Mutational analysis of a nanobody designed against a Pseudomonas graminis DUF1652 domain-containing protein

Target, the DUF1652 domain-containing protein: MISTLELRHIIESSFLPQKCICTVNSVGTMTIQLMNPSTNQVDLTVPGIPISSLITMRAVADLVAQVREEHRLVLLSQRDSSSPLNSQG

Starting nanobody (VHH), numbered sequentially along the chain: QVQLQESGGGLVQAGGSLRLSCAASGNTFGINWMGWYRQAPGKEREFVAGIGITLTNYADSVKGRFTISRDNAKNTVYLQMNSLKPEDTAVYYCAAVKYTDTDFYWGQGTQVTVSS

Structure prediction before any mutation:
């Protein structure tokens, strides 16, 4: 059985070298934050993850994959809507 | 500053359905996650459902009965609540997160009362 501390460590380690912070509230709901390693700014916040659903390593791996895809899509949406052309000043 | 306005609450008999809405206004750029929490008298506020770009999550107690959806053009999320039980009685709060923030934006709440 995976303790809350072990679960947080496994998830945080899965995102290295990108910094990941997992917090779990008193009712067993996790929030995952991914940080830009260069700036320490938050790239993505994913609240509302019930730890009751994270009882197998397959469930944890599926969550990690979902968070990675969410992160990719958030970054793409930011680039498409607000990125200036890099070659022009 | 983001304002969240809930609507759609009310009184319904057990087994019935309600649809909650939450409209976001103000500086909404960068909101990548919205969701619903609820709080019954004397209890802590608890997560109900949340939706990101691709992620949806539900509390175990509502999975299969509640459905979260969104309309990005209106900056609005919906919670379709089916097969309601008296245990679902609570004030339902809309929440939103900008992807760079650590804090939630909260609505004022809408009362849902399920009578037997």
């Amino acid at each position: 059985m995976i303790s809350t501390l072990e679960l947080r460590h496994i998830i945080e380690s899965s995102f290295l070298p990108q910094k990941c912070i997992c917090t779990v509230n008193s009712v067993g709901t996790m929030t995952i934050q991914l940080m830009n390693p260069s700036t320490n700014q938050v790239d993505l916040t994913v609240p509302g993850i019930p730890i009751s659903s994270l009882i197998t390593m397959r469930a944890v791996a599926d969550l990690v994959a979902q968070v990675r895809e969410e992160h990719r899509l958030v970054l793409l949406s930011q680039r498409d809507s607000s990125s200036p052309l890099n070659s022009q000043g | 500053q983001v304002q969240l306005q809930e609507s759609g609450g009310g009184l319904v008999q057990a087994g019935g359905s309600l649809r909650l809405s939450c409209a976001a206004s103000g500086n909404t750029f960068g909101i990548n996650w919205m969701g619903w929490y609820r709080q019954a008298p004397g209890k802590e506020r608890e997560f109900v459902a949340g939706i990101g770009i691709t992620l949806t999550n539900y509390a175990d107690s509502v999975k299969g009965r509640f459905t979260i959806s969104r309309d990005n053009a209106k900056n609005t999320v919906y919670l379709q609540m089916n097969s309601l039980k008296p245990e679902d009685t609570a004030v339902y709060y809309c929440a939103a997160v900008k992807y760079t923030d650590t804090d939630f934006y909260w609505g004022q709440g809408t009362q849902v009362t399920v009578s037997s």

All structures and binding outcomes were predicted from models of the target–binder complex rather than measured.

The first variant introduced G52A and T54R into CDR2 of the starting design. Binder Gly52 had only grazed target Glu70, while Thr54 hydrogen-bonded to Glu70 and lay against Leu73. The variant ranked higher and became the current lead, the basis and comparator for further mutations. Ala52 now rested on target Glu70, and Arg54 formed a salt bridge with Glu69 while keeping its backbone hydrogen bond to Glu70. An added methyl group and a positive charge plausibly suited this acidic helix, although their contributions were not separated.

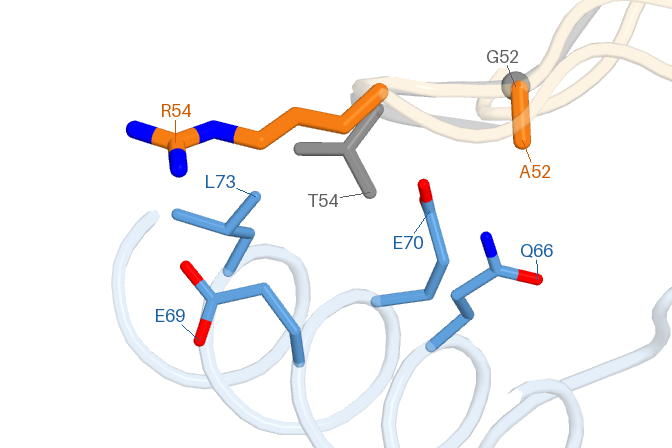
T54R and G52A near target Glu69, Glu70 and Leu73, with old side chains in gray, new ones in orange and target residues in blue. These views use one predicted model apiece and draw its polar contacts as dashes; the text counts only contacts that most of the models share.

Variant 2 combined I53L in CDR2 with Y99F and F104Y in CDR3. Binder Ile53 had contacted target Glu70 and Leu73, Tyr99 had met Val74 and Gln78, and Phe104 had rested on Pro47. Predicted binding was much weaker, and the mutations were discarded. Leu53 and Phe99 kept their partners, but Tyr104 drew away from target Pro47 and binder Asn32 lost Val74. These modest changes did not fully explain so large a drop.

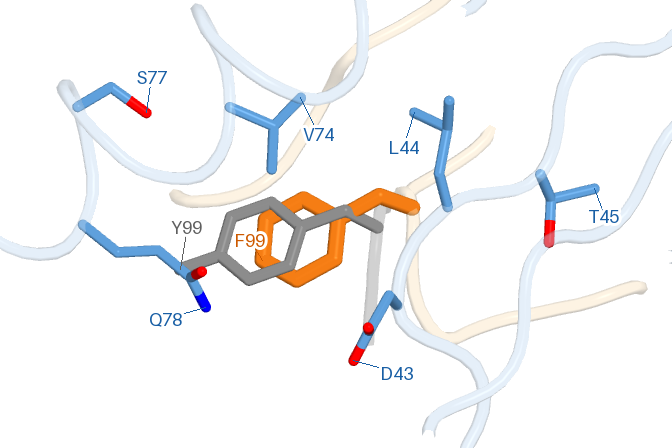
Y99F with target Asp43, Val74 and Gln78.

In variant 3, R54Y replaced the binder arginine paired with target Glu69, and Y99S replaced the ring lying against Val74 and Gln78. It ranked below the current lead. Tyr54 retained target Glu70 and Leu73 but not the salt bridge, while Ser99 still reached Val74 and hydrogen-bonded to Gln78. Losing either the charge or the aromatic surface could have been responsible.

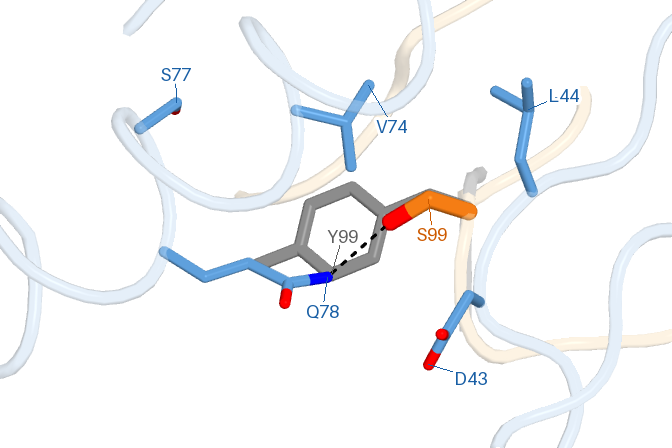
Y99S beside target Val74 and Gln78.

Variant 4 carried F29P, R54G and T102I. Binder Phe29 in CDR1 had touched target Ser81, Arg54 had paired with Glu69, and Thr102 in CDR3 had contacted Val42. This was a far poorer predicted binder, and it could not be placed reliably on the target. Proline restricts a backbone and glycine loosens it, so altered loop shapes may have compounded the loss of arginine.

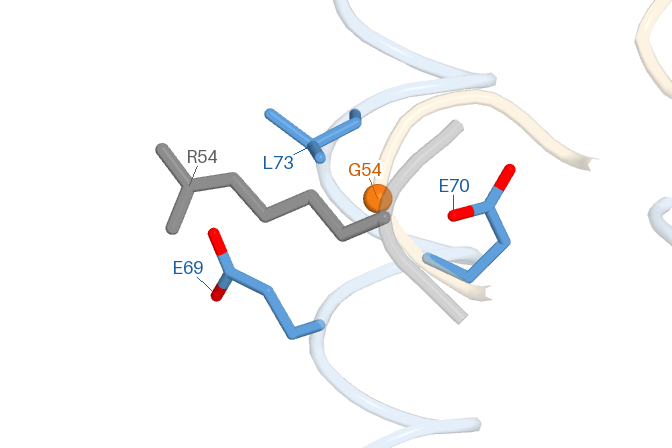
R54G with target Glu69, Glu70 and Leu73.

F29M and F104W, in variant 5, changed the binder phenylalanines that contacted target Ser81 and Pro47, respectively. The design was predicted to bind more weakly. Met29 met target Asn86 instead, Trp104 stayed on Pro47, and binder Asn57 lost its contact with Pro50. The flexible methionine or bulkier tryptophan may have fitted less well, but the contacts gave no clear cause.

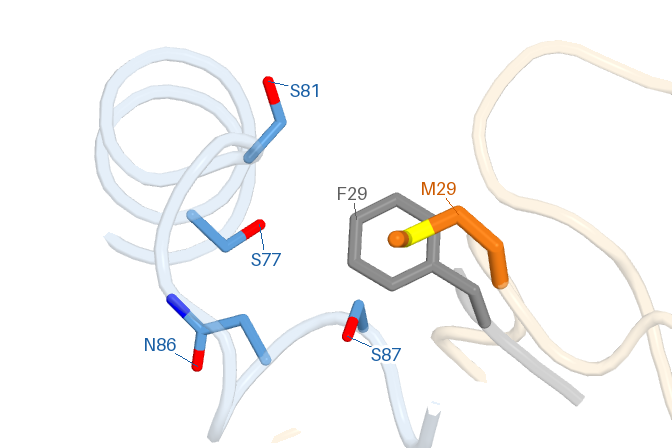
F29M near target Ser81 and Asn86.

Variant 6 altered consecutive CDR2 residues through I53L, R54E and L55F. All three originals had made backbone hydrogen bonds to target Glu70, with Ile53 also touching Leu73, Arg54 pairing with Glu69 and Leu55 lying along Gln66. It ranked far lower. Although Leu53 and Phe55 reached more target surface, Glu54 placed a negative charge beside Glu69, and Phe55 lacked the backbone bond. Repulsion and poorer anchoring probably outweighed the added packing.

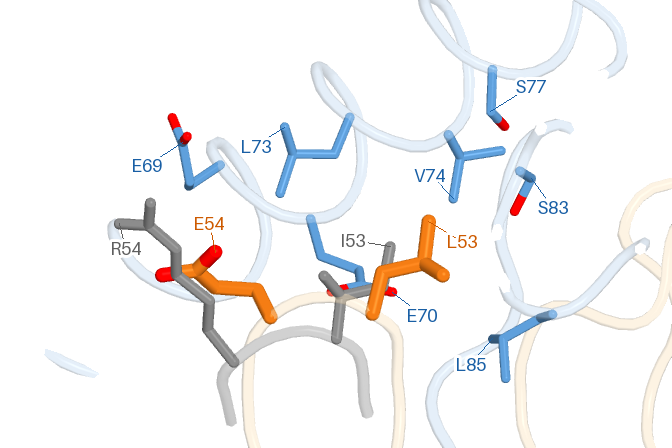
I53L and R54E alongside target Glu69, Glu70, Leu73 and Val74.

Variant 7 comprised A52Y, I53R and T102Q, at binder positions that had contacted target Glu70, Glu70 and Leu73, and Val42, respectively. Much weaker binding was predicted, and the modeled orientation was too uncertain to assign contacts. One possibility was that tyrosine crowded the space alanine had occupied against the helix.

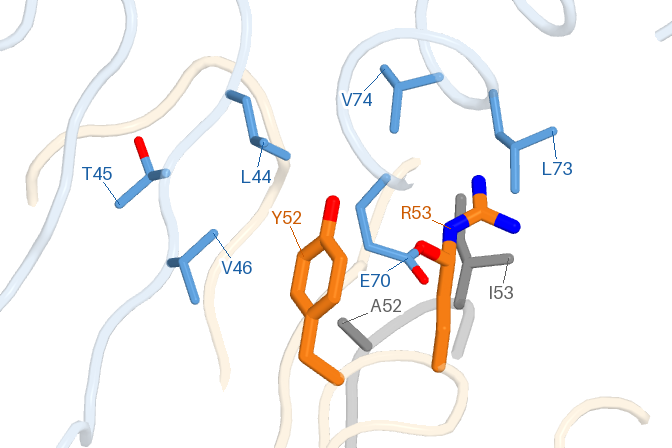
I53R and A52Y with target Val46, Glu70, Leu73 and Val74.

Variant 8 brought together F29M, N57D and Y58L. Binder Phe29 had touched target Ser81, while in CDR2 Asn57 lay against Pro50 and Tyr58 only brushed it. The result was a poorer predicted binder. Met29 found no consistent partner, Asp57 and Leu58 behaved much like their predecessors, and binder Tyr99 gained a hydrogen bond to target Gln78. The lost CDR1 contact, or an unpaired charge beside proline, may have accounted for the decline.

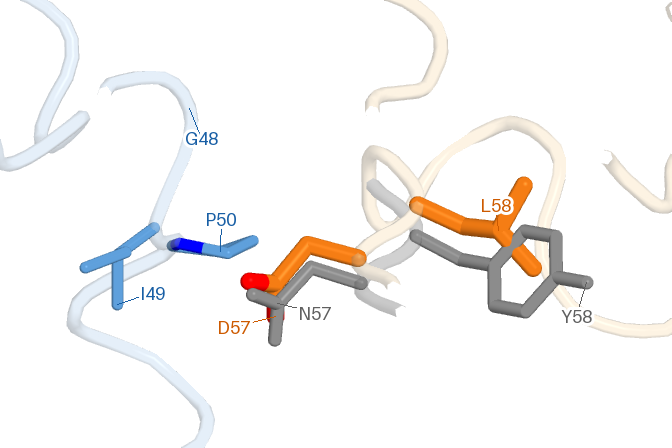
N57D and Y58L near target Gly48, Ile49 and Pro50.

Variant 9 contained F29G, A52V and Y58R, replacing binder residues that touched target Ser81, Glu70 and, marginally, Pro50. It ranked well below the current lead, and the binder shifted. Gly29 disengaged, Arg58 stayed peripheral, and Val52 reached target Leu44 as well as Glu70. Binder Asn57 traded Pro50 for hydrogen bonds to the target backbone at Pro47 and Gly48, while Tyr99 lost Val74. The branched valine may have pushed the loop into a less favorable position.

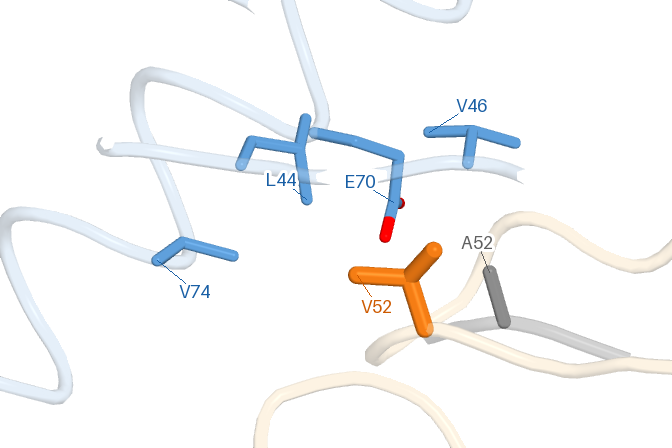
A52V with target Leu44, Val46 and Glu70.

In variant 10, I53S, Y99R and T102D changed the binder residues facing target Leu73, Val74 and Gln78, and Val42, respectively. Predicted binding weakened sharply. In a shifted complex, Ser53 kept its predecessor's contacts and Arg99 formed a salt bridge with target Asp43, but Arg99 left Val74 and Asp102 scarcely reached Val42. The new ion pair apparently could not compensate for reduced nonpolar contact.

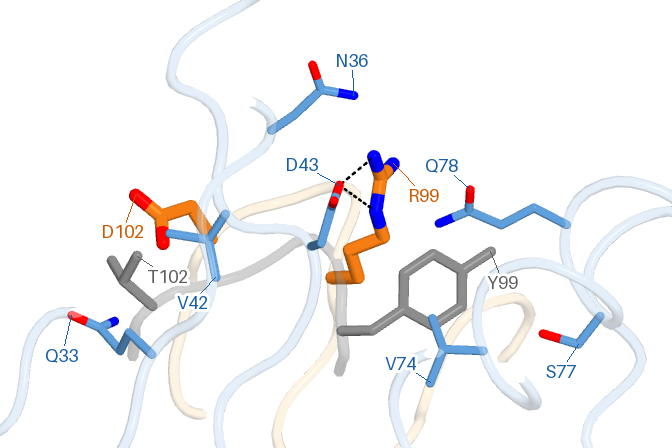
Y99R and T102D near target Val42, Asp43, Val74 and Gln78.

Variant 11 paired I53R with Y99H, where binder Ile53 had met target Glu70 and Leu73 and Tyr99 had met Val74 and Gln78. Its rank was essentially unchanged, and the current lead was retained. Arg53 kept the old contacts and added a hydrogen bond to target Ser77. His99 preserved its predecessor's packing, reached Leu44, and hydrogen-bonded to Asp43, Thr45 and Gln78. These bonds may only have repaid the cost of removing polar groups from water, or the mutations may have offset each other.

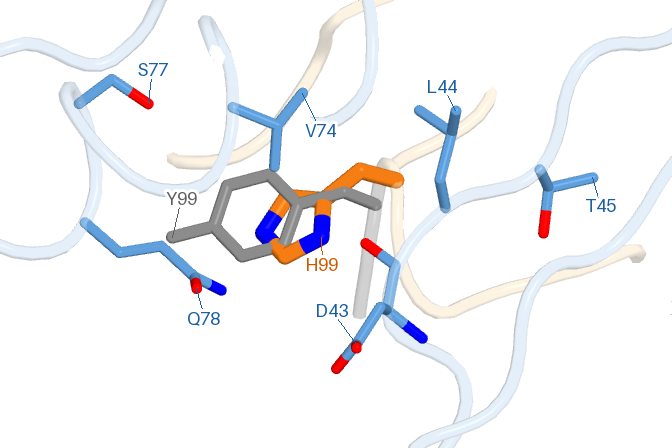
Y99H among target Asp43, Leu44, Thr45, Val74 and Gln78.

F29Y and N57H made up variant 12, at the binder's contacts with target Ser81 and Pro50. It proved a much poorer predicted binder. Tyr29 had no persistent contact, while His57 left Pro50 and hydrogen-bonded to the target backbone at Pro47 and Gly48. Both lost contacts may have mattered, but they did not readily explain the size of the effect.

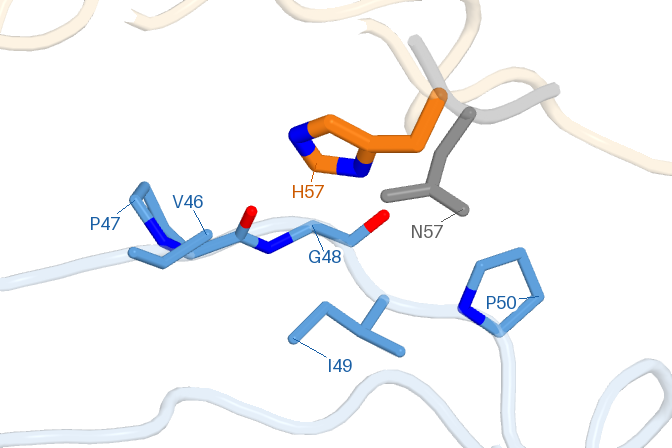
N57H beside target Pro47, Gly48 and Pro50.

Variant 13 coupled F29Y with Y99K, again changing the binder rings that met target Ser81 and the Val74–Gln78 patch. It ranked lower. Tyr29 only skimmed target Gln78 and Ser81, and Lys99 touched Asp43 and Gln78 without forming a salt bridge or reaching Val74. A flexible, charged chain was probably a poor substitute for the ring on this partly nonpolar surface.

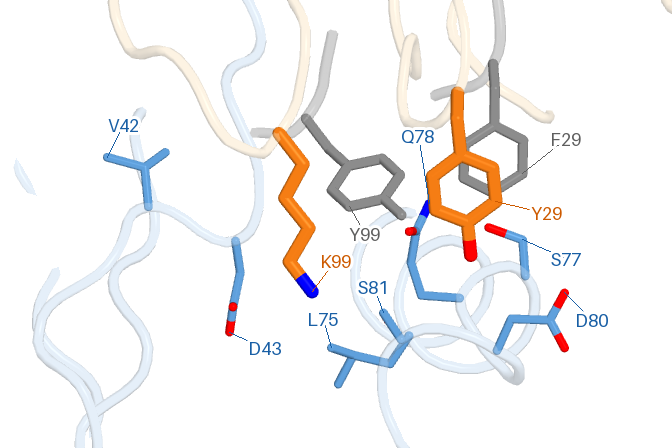
Y99K and F29Y with target Asp43, Gln78 and Ser81.

Variant 14 used R54T to restore the starting residue where binder Arg54 paired with target Glu69, together with Y99R at the contact with Val74 and Gln78. The model predicted weaker binding. Thr54 hydrogen-bonded to target Glu70 but lost Glu69 and Leu73. Arg99 spanned Asp43, Val74 and Gln78, while binder Asn32 lost Val74. The result was consistent with a benefit from Arg54, though the accompanying mutation prevented firm attribution.

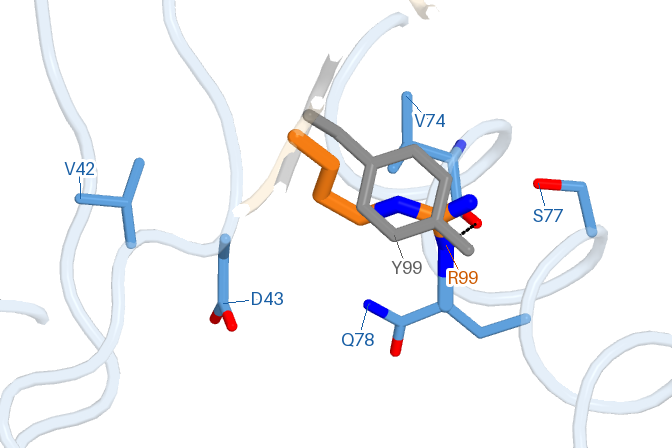
Y99R near target Asp43, Val74 and Gln78.

Variant 15 introduced I53P and Y99E. Binder Ile53 had made a backbone hydrogen bond to target Glu70 and touched Leu73, and Tyr99 had lain against Val74 and Gln78. It ranked far lower, with no dependable binding mode. Proline lacks the backbone hydrogen needed to donate such a bond, and glutamate may have been repelled by target Asp43.

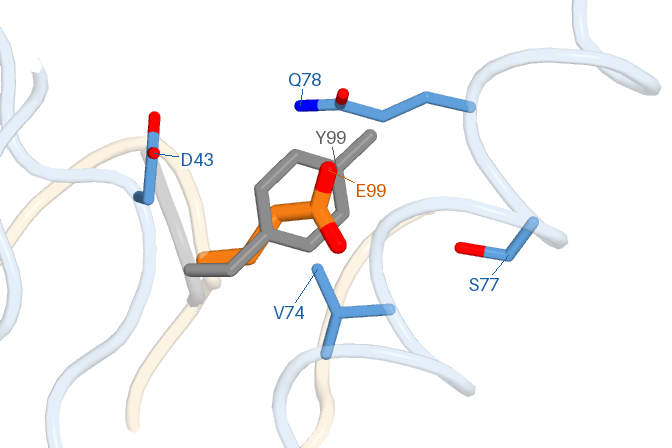
Y99E with target Asp43, Val74 and Gln78, the variant being overlaid on the earlier design's pose.

Variant 16 combined I53N, L55S and N57H in CDR2, whose original side chains contacted target Leu73, Gln66 and Glu70, and Pro50, respectively. It was predicted to bind far more weakly, and its position on the target remained unresolved. Replacing isoleucine and leucine with short polar residues may have removed too much of the surface holding the loop against the helix.

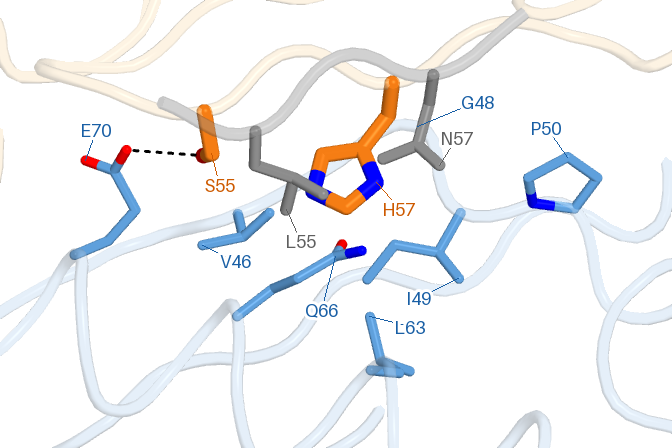
N57H and L55S near target Gly48, Pro50, Gln66 and Glu70.

Variant 17 carried F29H, L55N and Y99S. Binder Phe29 had met target Ser81, Leu55 had lain along Gln66 and Glu70, and Tyr99 had covered Val74 and Gln78. It was a poorer predicted binder than the current lead. His29 lacked a stable partner, and Ser99 retained only Val74. Asn55 kept Gln66 and the backbone bond while adding a hydrogen bond to Glu70, which apparently did not offset the packing lost elsewhere.

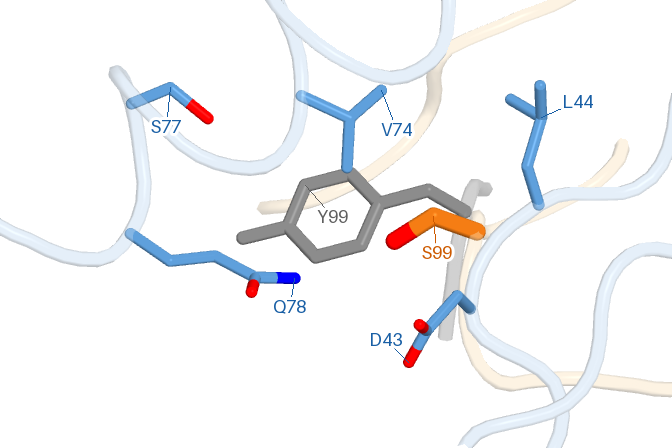
Y99S with target Val74 and Gln78.

Variant 18 joined I53R to the CDR3 mutations V97Q and T100R. Binder Ile53 had contacted target Glu70 and Leu73, Val97 had touched Thr45, and Thr100 had no consistent partner. This variant ranked far higher and became the current lead. In a shifted complex, Arg53 again added a hydrogen bond to target Ser77. Gln97 lay against Leu44 and Thr45 and hydrogen-bonded to the Thr45 backbone, while Arg100 contacted Gln41 and paired backbone to backbone with Val42. Binder Asn32 also bonded to the Asp43 backbone, Phe29 reached Gln78, and Phe47 reached Pro47, although Asn57 left Pro50 and Arg54 no longer formed its salt bridge. Since I53R had brought no gain alongside Y99H, better engagement of the target strand seemed a likely contributor, but no mutation was tested alone.

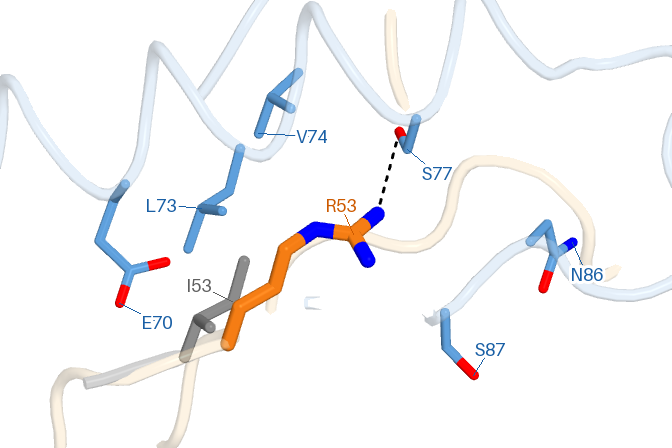
I53R with target Glu70, Leu73, Val74 and Ser77.

Variant 19 added A52F, N57F and D101F to this new lead. Binder Ala52 had rested on target Glu70, Asn57 had hydrogen-bonded to the Pro47 and Gly48 backbone, and Asp101 had only grazed Val42. Weaker binding was predicted, and the mutations were not kept. Phe52 spread across target Val46, Gln66, Val67 and Glu70, Phe57 traded its predecessor's hydrogen bonds for contact with Ile49 and Pro50, and Phe101 hardly reached Thr45. The binder moved, with Phe29 losing its contacts and Asn32 its bond to Asp43, suggesting that the added bulk displaced useful interactions.

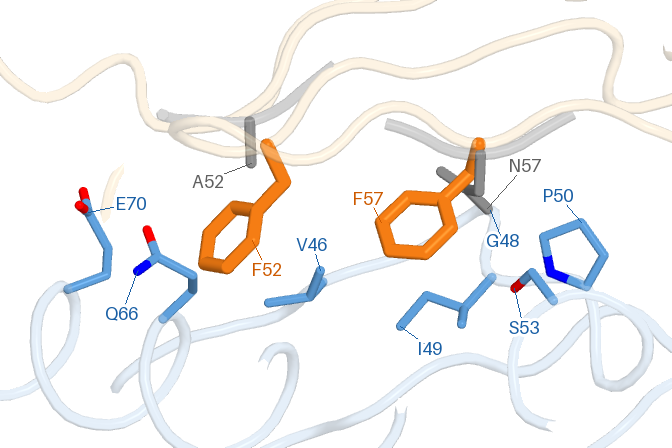
N57F and A52F near target Val46, Pro50, Gln66 and Glu70, with the old binder overlaid on the new pose.

The best design overall was variant 18, which carried G52A, I53R, T54R, V97Q and T100R, had a confidently modeled interface, and was predicted to bind far more tightly than the starting nanobody.

Final sequence: QVQLQESGGGLVQAGGSLRLSCAASGNTFGINWMGWYRQAPGKEREFVAGIARRLTNYADSVKGRFTISRDNAKNTVYLQMNSLKPEDTAVYYCAAQKYRDTDFYWGQGTQVTVSS

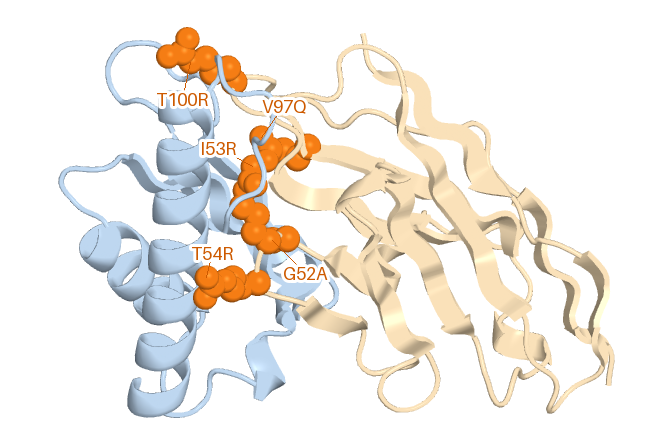
The final complex, with the target in pale blue, the binder in pale orange and side chains differing from the start as orange spheres.

Taken together, the predictions favored a binder that engaged both the target helix from Gln66 to Gln78 and the stretch from Gln41 to Pro50, though every variant combined mutations and individual preferences remained inferences. At the helix, they favored a small alanine at binder position 52, arginines at 53 and 54, and leucine at 55, with the backbone of residues 53 to 55 hydrogen-bonded to target Glu70. The long arginine chains could lie on Leu73, with Arg53 reaching Ser77 and Arg54 suiting the acidic surroundings even without a lasting salt bridge. A ring at binder position 99, tyrosine or possibly histidine, suited target Val74 and Gln78.

Along the strand, the predictions favored hydrogen bonds to the target backbone from the polar binder residues Asn32, Asn57 and Gln97 and from the main chain of Arg100. Binder Trp33, Phe47 and Phe104 supplied aromatic surface around target Pro47, and Phe29 covered Gln78 and Ser81. They disfavored variants with residues larger than alanine at binder position 52, proline at 53, acidic residues facing target Glu69 or Asp43, or replacements for Phe29, Leu55 or Asn57. Extra contacts did not reliably improve predicted binding when existing ones were lost in exchange.